Minibinder variants against a YCII-related domain-containing protein

The target is a YCII-related domain-containing protein from Nocardiaceae.

Target sequence: MARKHEYFTDLYTDALIGFAAFTHLPASVVRTAAGYAIRADAGFGRFLLATNGDQGLAEARTDLDTWTVEIHESTPIGADLLATETDRDLVAAYGRAVERLEFEGSWSPVEVALDRPVTIVEGAA

Starting binder sequence: SSRLYEMAKRIAARMSDERAIFAFLQFVAFADYPIGLYEAGEISEEELERKLRKLARAIERVLERIRRRSQ

Co-folded model of the target and the binder:
Amino acid sequence: MARKHEYFTDLYTDALIGFAAFTHLPASVVRTAAGYAIRADAGFGRFLLATNGDQGLAEARTDLDTWTVEIHESTPIGADLLATETDRDLVAAYGRAVERLEFEGSWSPVEVALDRPVTIVEGAA
Amino acid sequence: SSRLYEMAKRIAARMSDERAIFAFLQFVAFADYPIGLYEAGEISEEELERKLRKLARAIERVLERIRRRSQ
Repeated sequence: MARKHEYFTDLYTDALIGFAAFTHLPASVVRTAAGYAIRADAGFGRFLLATNGDQGLAEARTDLDTWTVEIHESTPIGADLLATETDRDLVAAYGRAVERLEFEGSWSPVEVALDRPVTIVEGAA
Repeated sequence: SSRLYEMAKRIAARMSDERAIFAFLQFVAFADYPIGLYEAGEISEEELERKLRKLARAIERVLERIRRRSQ
């Protein structure tokens, strides 16, 4: 387990819990080519990546609550970027990205069973 | 682990606010990791207590936001 993964998970625990609570999507910290990001799978091959710094998640949270949410769709050869939104509030950035996609008819909400485990937190172990 | 999470699901079944349920289950998933480290001797009781306090503060903030949005 990478030490930086645990560091970012600890630092962003409130964001992860809040995101899951307000969207019903389990979220975790993942490593990307640019750095670390918060990822949540949104069903139908779609996932989001959220960052608040120039190279992924900021290493300190004292003044950086400006969240960028990208919604992607998995393809056989990679992923397509469907929407990008920025907000001081992570849930709001996600909400606007989804609103745009819903308006375009390209978004179906994920139904999450209440007994669904939320232990799919990558790098937790 | 699954043991702790299964107990958490039984508690969640008695809750009525879906946002609070998801916050609680995510909190338990995060707590399970440092508890496992402590049980394996990888961290001290002091370090475990510090990690659990941080988690407790995080979920308190989230539950407060949920209450405000529910009113």

All structures here are predicted, and the binding outcomes are computed from them rather than measured.

Trial 1 makes A23R and R61Y in the starting binder, the first template. A23 in helix 2 grazes target I17 and A21, and R61 in helix 3 forms a salt bridge with target D14. Predicted affinity falls sharply, and no reliable placement emerges. Crowding at position 23 or the lost charge pair could be responsible.

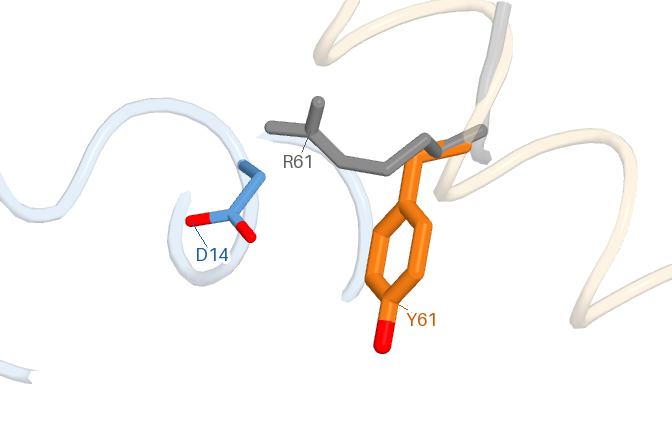
R61Y overlaid on the template's pose near target D14, with the old side chain gray, the new one orange and target residues blue. Here and below, any dashes link polar atoms that lie close in one sampled model; the text counts only contacts that most of the models share.

Trial 2 combines F22R and F30S in helix 2. Binder F22 rests on target H24, V112, L114 and V118, and F30 on target T9, T13, L16 and I17. The variant ranks far lower. Its binding position is uncertain, perhaps because both changes remove nonpolar surface.

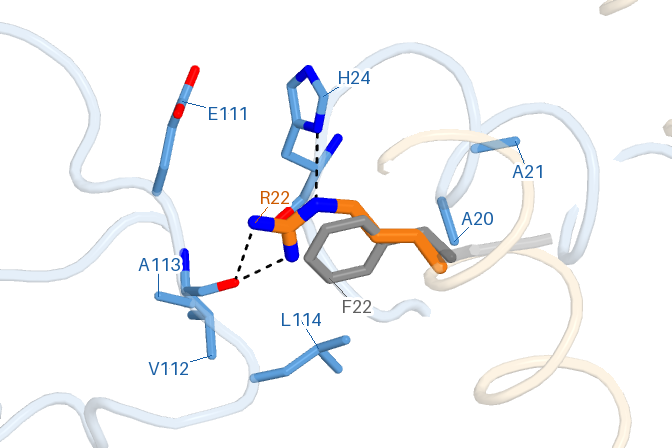
F22R among target A20, A21, H24 and E111 to L114.

Trial 3 makes L37N in helix 2, where leucine has no consistent target partner. Predicted affinity is about the same. Asparagine finds no partner either, which probably explains the tolerance.

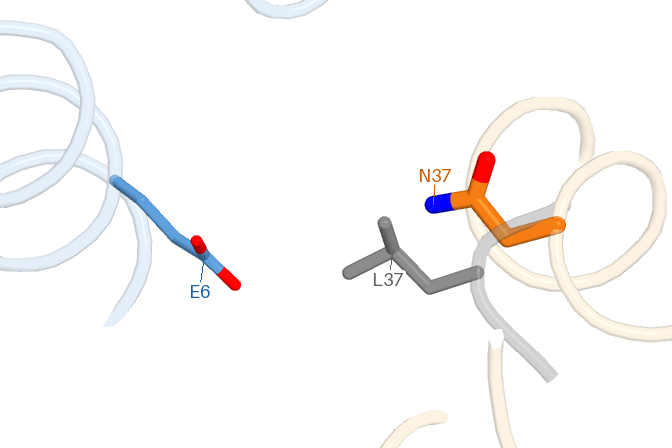
L37N near target E6.

Trial 4 makes A23T alone, at the alanine that brushes target I17 and A21. The variant is predicted to bind far more weakly and cannot be placed reliably. As with arginine, the likely problem is space: even threonine's short branch may be too much.

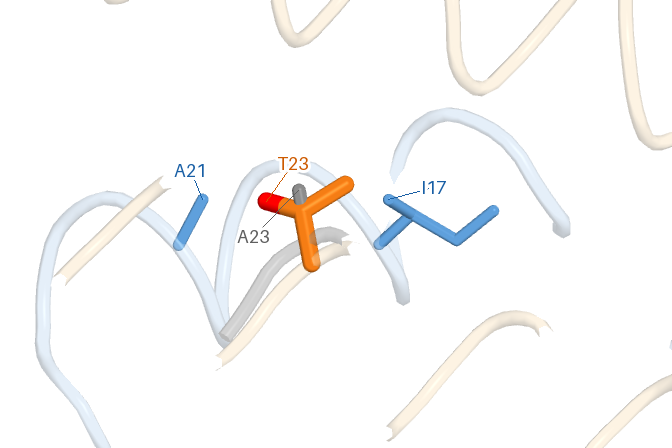
A23T overlaid on the template's pose beside target I17 and A21.

Trial 5 makes P34Y in helix 2, replacing a proline with no persistent target contact. Predicted affinity rises, and the variant becomes the template. Y34 hydrogen-bonds to target D10, and binder Y33 reaches target I120, while binder Y5 and L55 lose target P117 and T13, respectively. The new bond may help, as may removing a proline from a helix.

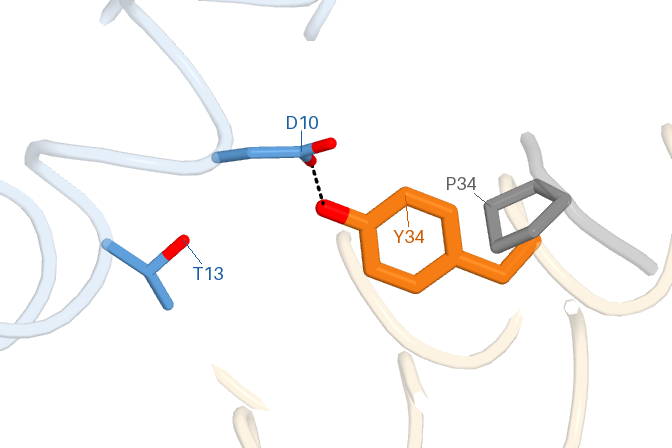
P34Y with target D10 and T13.

Trial 6 makes F30L, replacing a ring that lies against target T9, T13, L16, I17 and I120. This design is predicted to bind much more tightly and is the new template. Leucine keeps only L16 and I17, but binder Q26 now meets target L16 and A27, and binder Y33 hydrogen-bonds to target H5. A smaller side chain that is still nonpolar may let its neighbours settle closer.

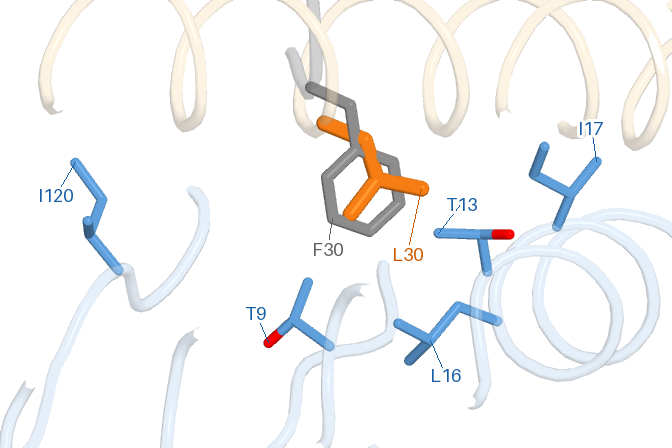
F30L with target T9, T13, L16, I17 and I120.

Trial 7 makes K54Y in helix 3. The lysine lies against target D10, pairing with its charge and hydrogen-bonding to its backbone. The rank hardly moves. Tyrosine only skims target D10 and T13, but the intermittent bond from binder Y34 to D10 reappears, possibly compensating.

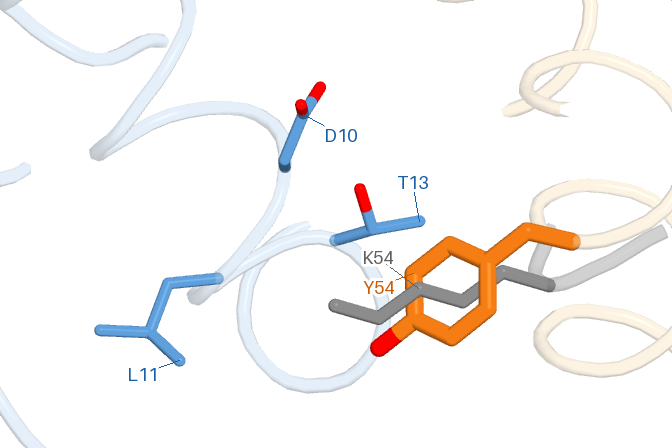
K54Y with target D10, L11 and T13.

Trial 8 makes R65L in helix 3, where arginine forms a salt bridge with target D89 and touches target V91. Predicted affinity holds level. Leucine just grazes target F22, suggesting that this bridge contributes little.

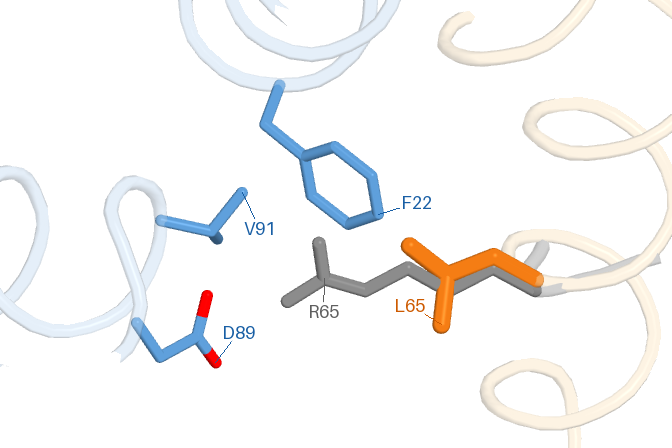
R65L with target F22, D89 and V91.

Trial 9 pairs F22T with V62P. Binder F22 contacts target H24 and L114, while V62 in helix 3 covers target I17 and G18. Predicted affinity decreases. Threonine shifts to target A20 and A21, and proline keeps valine's partners and adds target D14. Losing the ring or straining the helix with proline could each explain the decline.

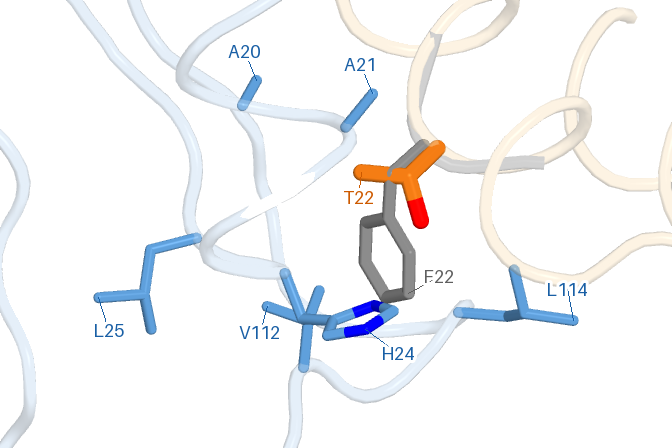
F22T with target A20, A21, H24, L25, V112 and L114.

Trial 10 makes Q26I and L55A. Q26 in helix 2 touches target L16, I17, A20 and A27, hydrogen-bonding to the A27 backbone, and L55 in helix 3 meets target T13. The pair ranks alongside the template. Isoleucine contacts target L16, I17, A20 and P26, alanine makes only glancing contact, and binder R50 pairs with target D10. The new interactions may offset the lost bond.

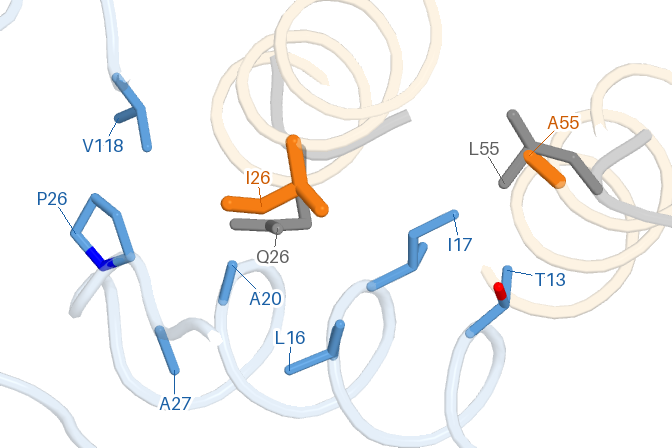
Q26I and L55A with target T13, L16, I17, A20, P26 and A27.

Trial 11 makes Y5F in helix 1, where tyrosine leans on target V118. Predicted binding is essentially unchanged. Phenylalanine retains V118 and adds target P117, so the hydroxyl appears dispensable.

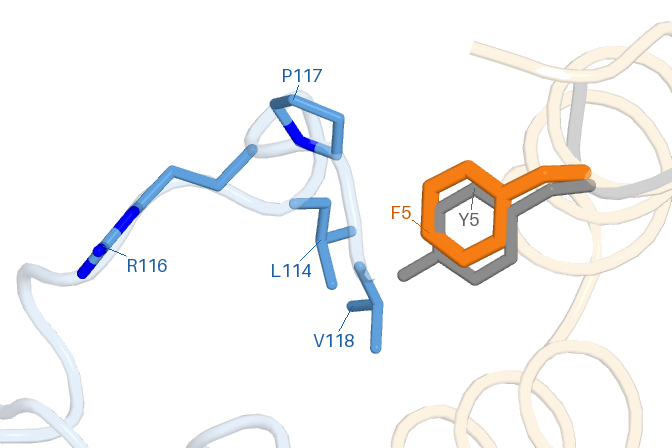
Y5F with target L114, R116, P117 and V118.

Trial 12 combines K51M and A58L in helix 3. K51 forms salt bridges with target E6 and D10, and A58 sits against target D14. The variant ranks lower. Methionine scarcely reaches D10, leucine spreads over target T13 and D14, and binder Q26 loses its packing against target A27. Lost charge pairing or extra bulk could be the cause.

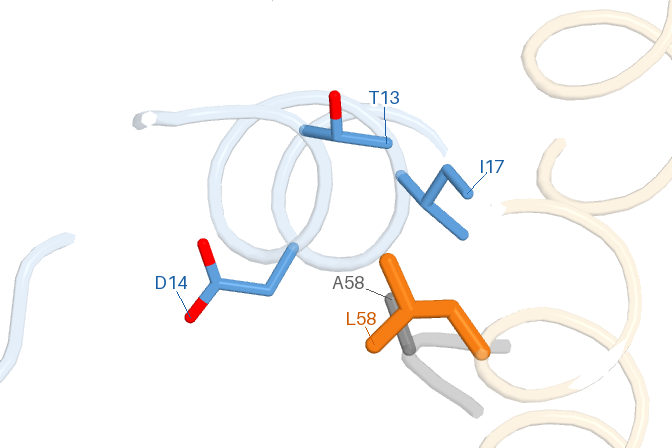
A58L with target T13, D14 and I17.

Trial 13 makes L25H in helix 2, at a leucine in faint contact with target L114. Predicted affinity stays about level. Histidine has no lasting partner, consistent with a peripheral position.

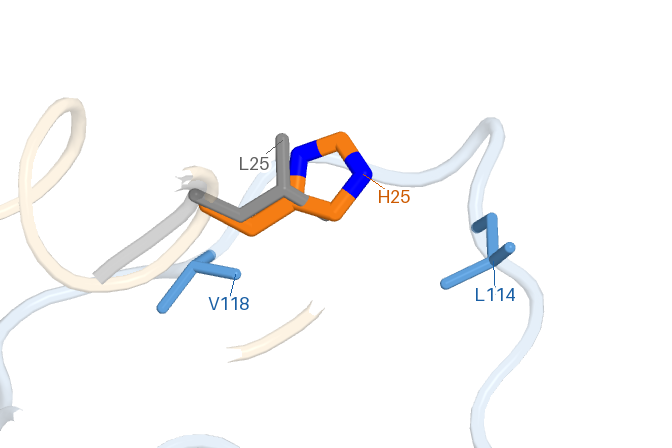
L25H near target L114 and V118.

Trial 14 makes I43N in a binder loop, where isoleucine has no regular target contact. The variant ranks about the same. Asparagine hydrogen-bonds to target E6 while binder Y33 loses its packing there, so the effects may cancel.

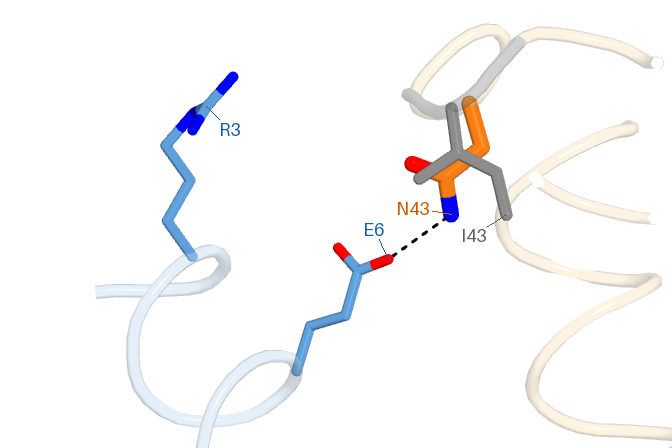
I43N with target R3 and E6.

Trial 15 joins F22R with Q26N. Binder F22 lies on target H24 and L114, and Q26 on target L16, I17, A20 and A27. Predicted affinity falls steeply. Arginine runs along target A20, H24, L25 and P26 and bonds to the target A113 backbone, while binder E18 loses H24. Asparagine keeps the backbone bond to A27 but leaves L16 and I17. A partly buried charge, a shorter reach, or both may be costly.

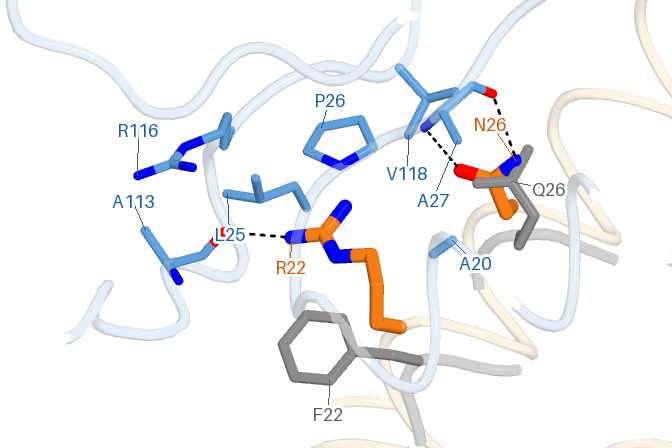
F22R and Q26N with target A20, L25, P26, A27, A113 and V118.

Trial 16 makes K51R, at the lysine bridging target E6 and D10. There is little difference in predicted affinity. Arginine touches both and keeps the E6 salt bridge, suggesting that either positive side chain suits this acidic patch.

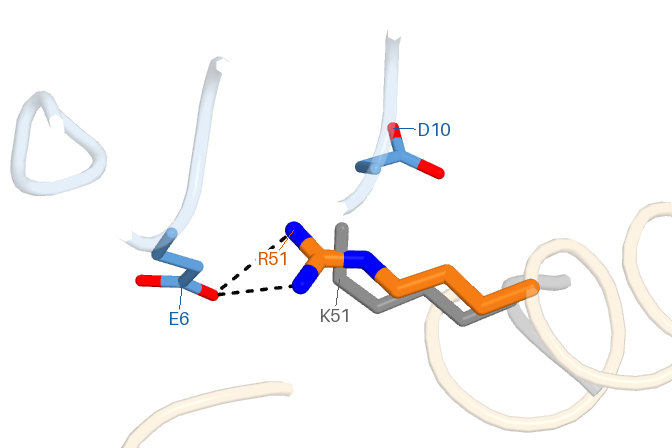
K51R with target E6 and D10.

Trial 17 makes F22H, at the ring resting on target H24 and L114. The variant is predicted to bind about as tightly as the template. Histidine gives up L114 but stays against H24 and hydrogen-bonds to its backbone. Unlike arginine and threonine it preserves an aromatic ring, which may be what this site prefers.

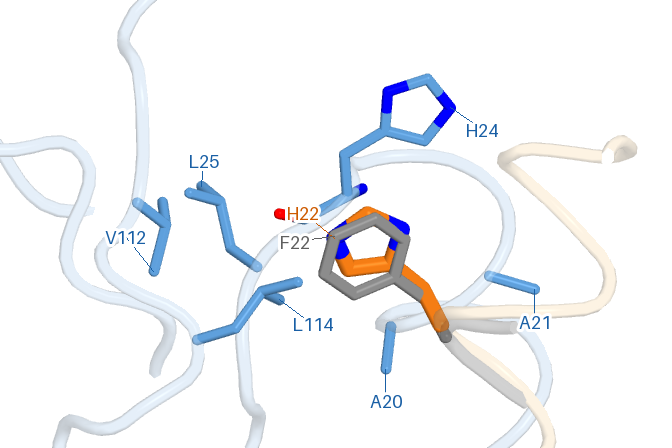
F22H with target A20, A21, H24, L25, V112 and L114.

Trial 18 combines I21K and I59Y. I21 in helix 2 has no stable target contact, and I59 in helix 3 touches target I17. Predicted affinity increases, and both changes enter the template. Lysine brushes target L114, and tyrosine stays on I17. Binder L30 gains target T13, and binder Y34 bonds to target D10 as binder K54 loses its salt bridge there. The larger ring may improve the fit, but neither change is tested alone.

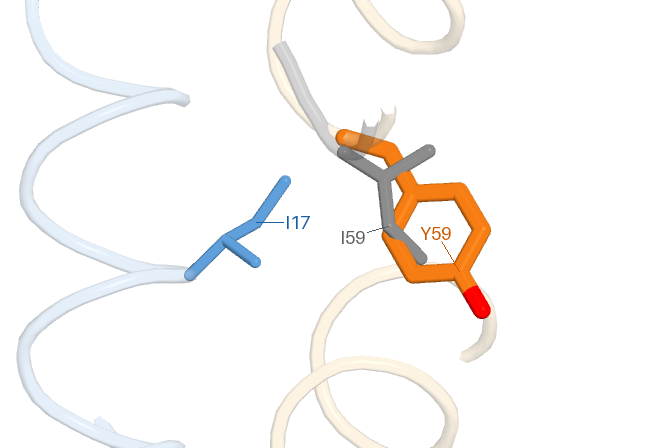
I59Y with target I17.

Trial 19 makes R65W, at an arginine that now only skims target V91. The rank is much the same, so the template stands. Tryptophan lies against target G18 and V91, and binder I66 reaches target A21. The contacts do not explain why this added packing brings no gain.

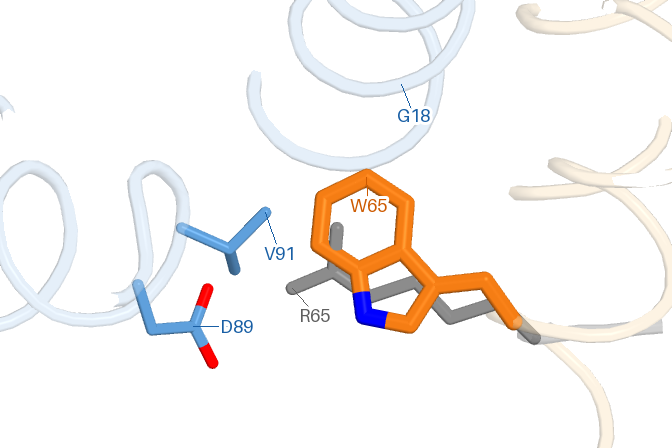
R65W with target G18, D89 and V91.

The best design carries I21K, F30L, P34Y and I59Y. It ranks far higher than the start, and its interface is predicted with confidence.

Final binder sequence: SSRLYEMAKRIAARMSDERAKFAFLQFVALADYYIGLYEAGEISEEELERKLRKLARAYERVLERIRRRSQ

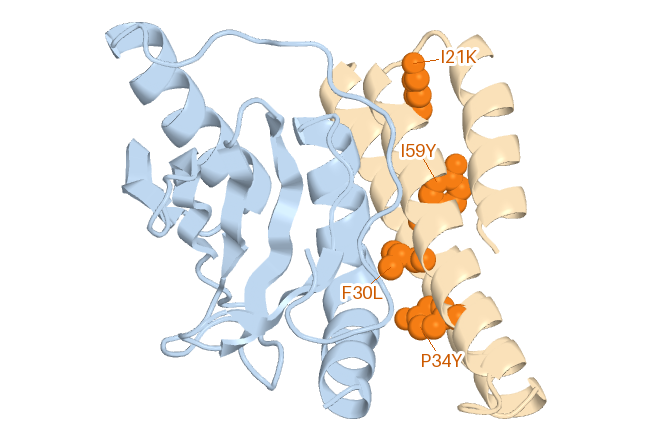
The final complex, with the target pale blue, the binder pale orange and side chains that differ from the start as orange spheres.

The predictions favor a binder whose helices 2 and 3 fit closely over target T13, L16, I17 and A20. Binder position 30 does best with leucine, which is nonpolar but smaller than phenylalanine, while binder Y59 and V62 also cover I17. Position 26 appears to need a side chain that reaches L16 and I17, as glutamine and isoleucine do. Position 23 favors a small alanine, and position 22 a ring, phenylalanine or histidine, against target H24.

Around the acidic target E6 and D10, the predictions favor polar partners: tyrosine at binder position 34 and probably lysine or arginine at 51, with binder Y33 bonding to target H5 nearby. Binder positions 5, 25, 37, 43, 54 and 65 tolerate the changes tried without predicted benefit. The clearest thing to avoid is a larger residue at 23. Variants with arginine or threonine at 22, asparagine at 26, serine at 30, methionine at 51, leucine at 58, tyrosine at 61 or proline at 62 also rank lower, though each is tested only alongside another change.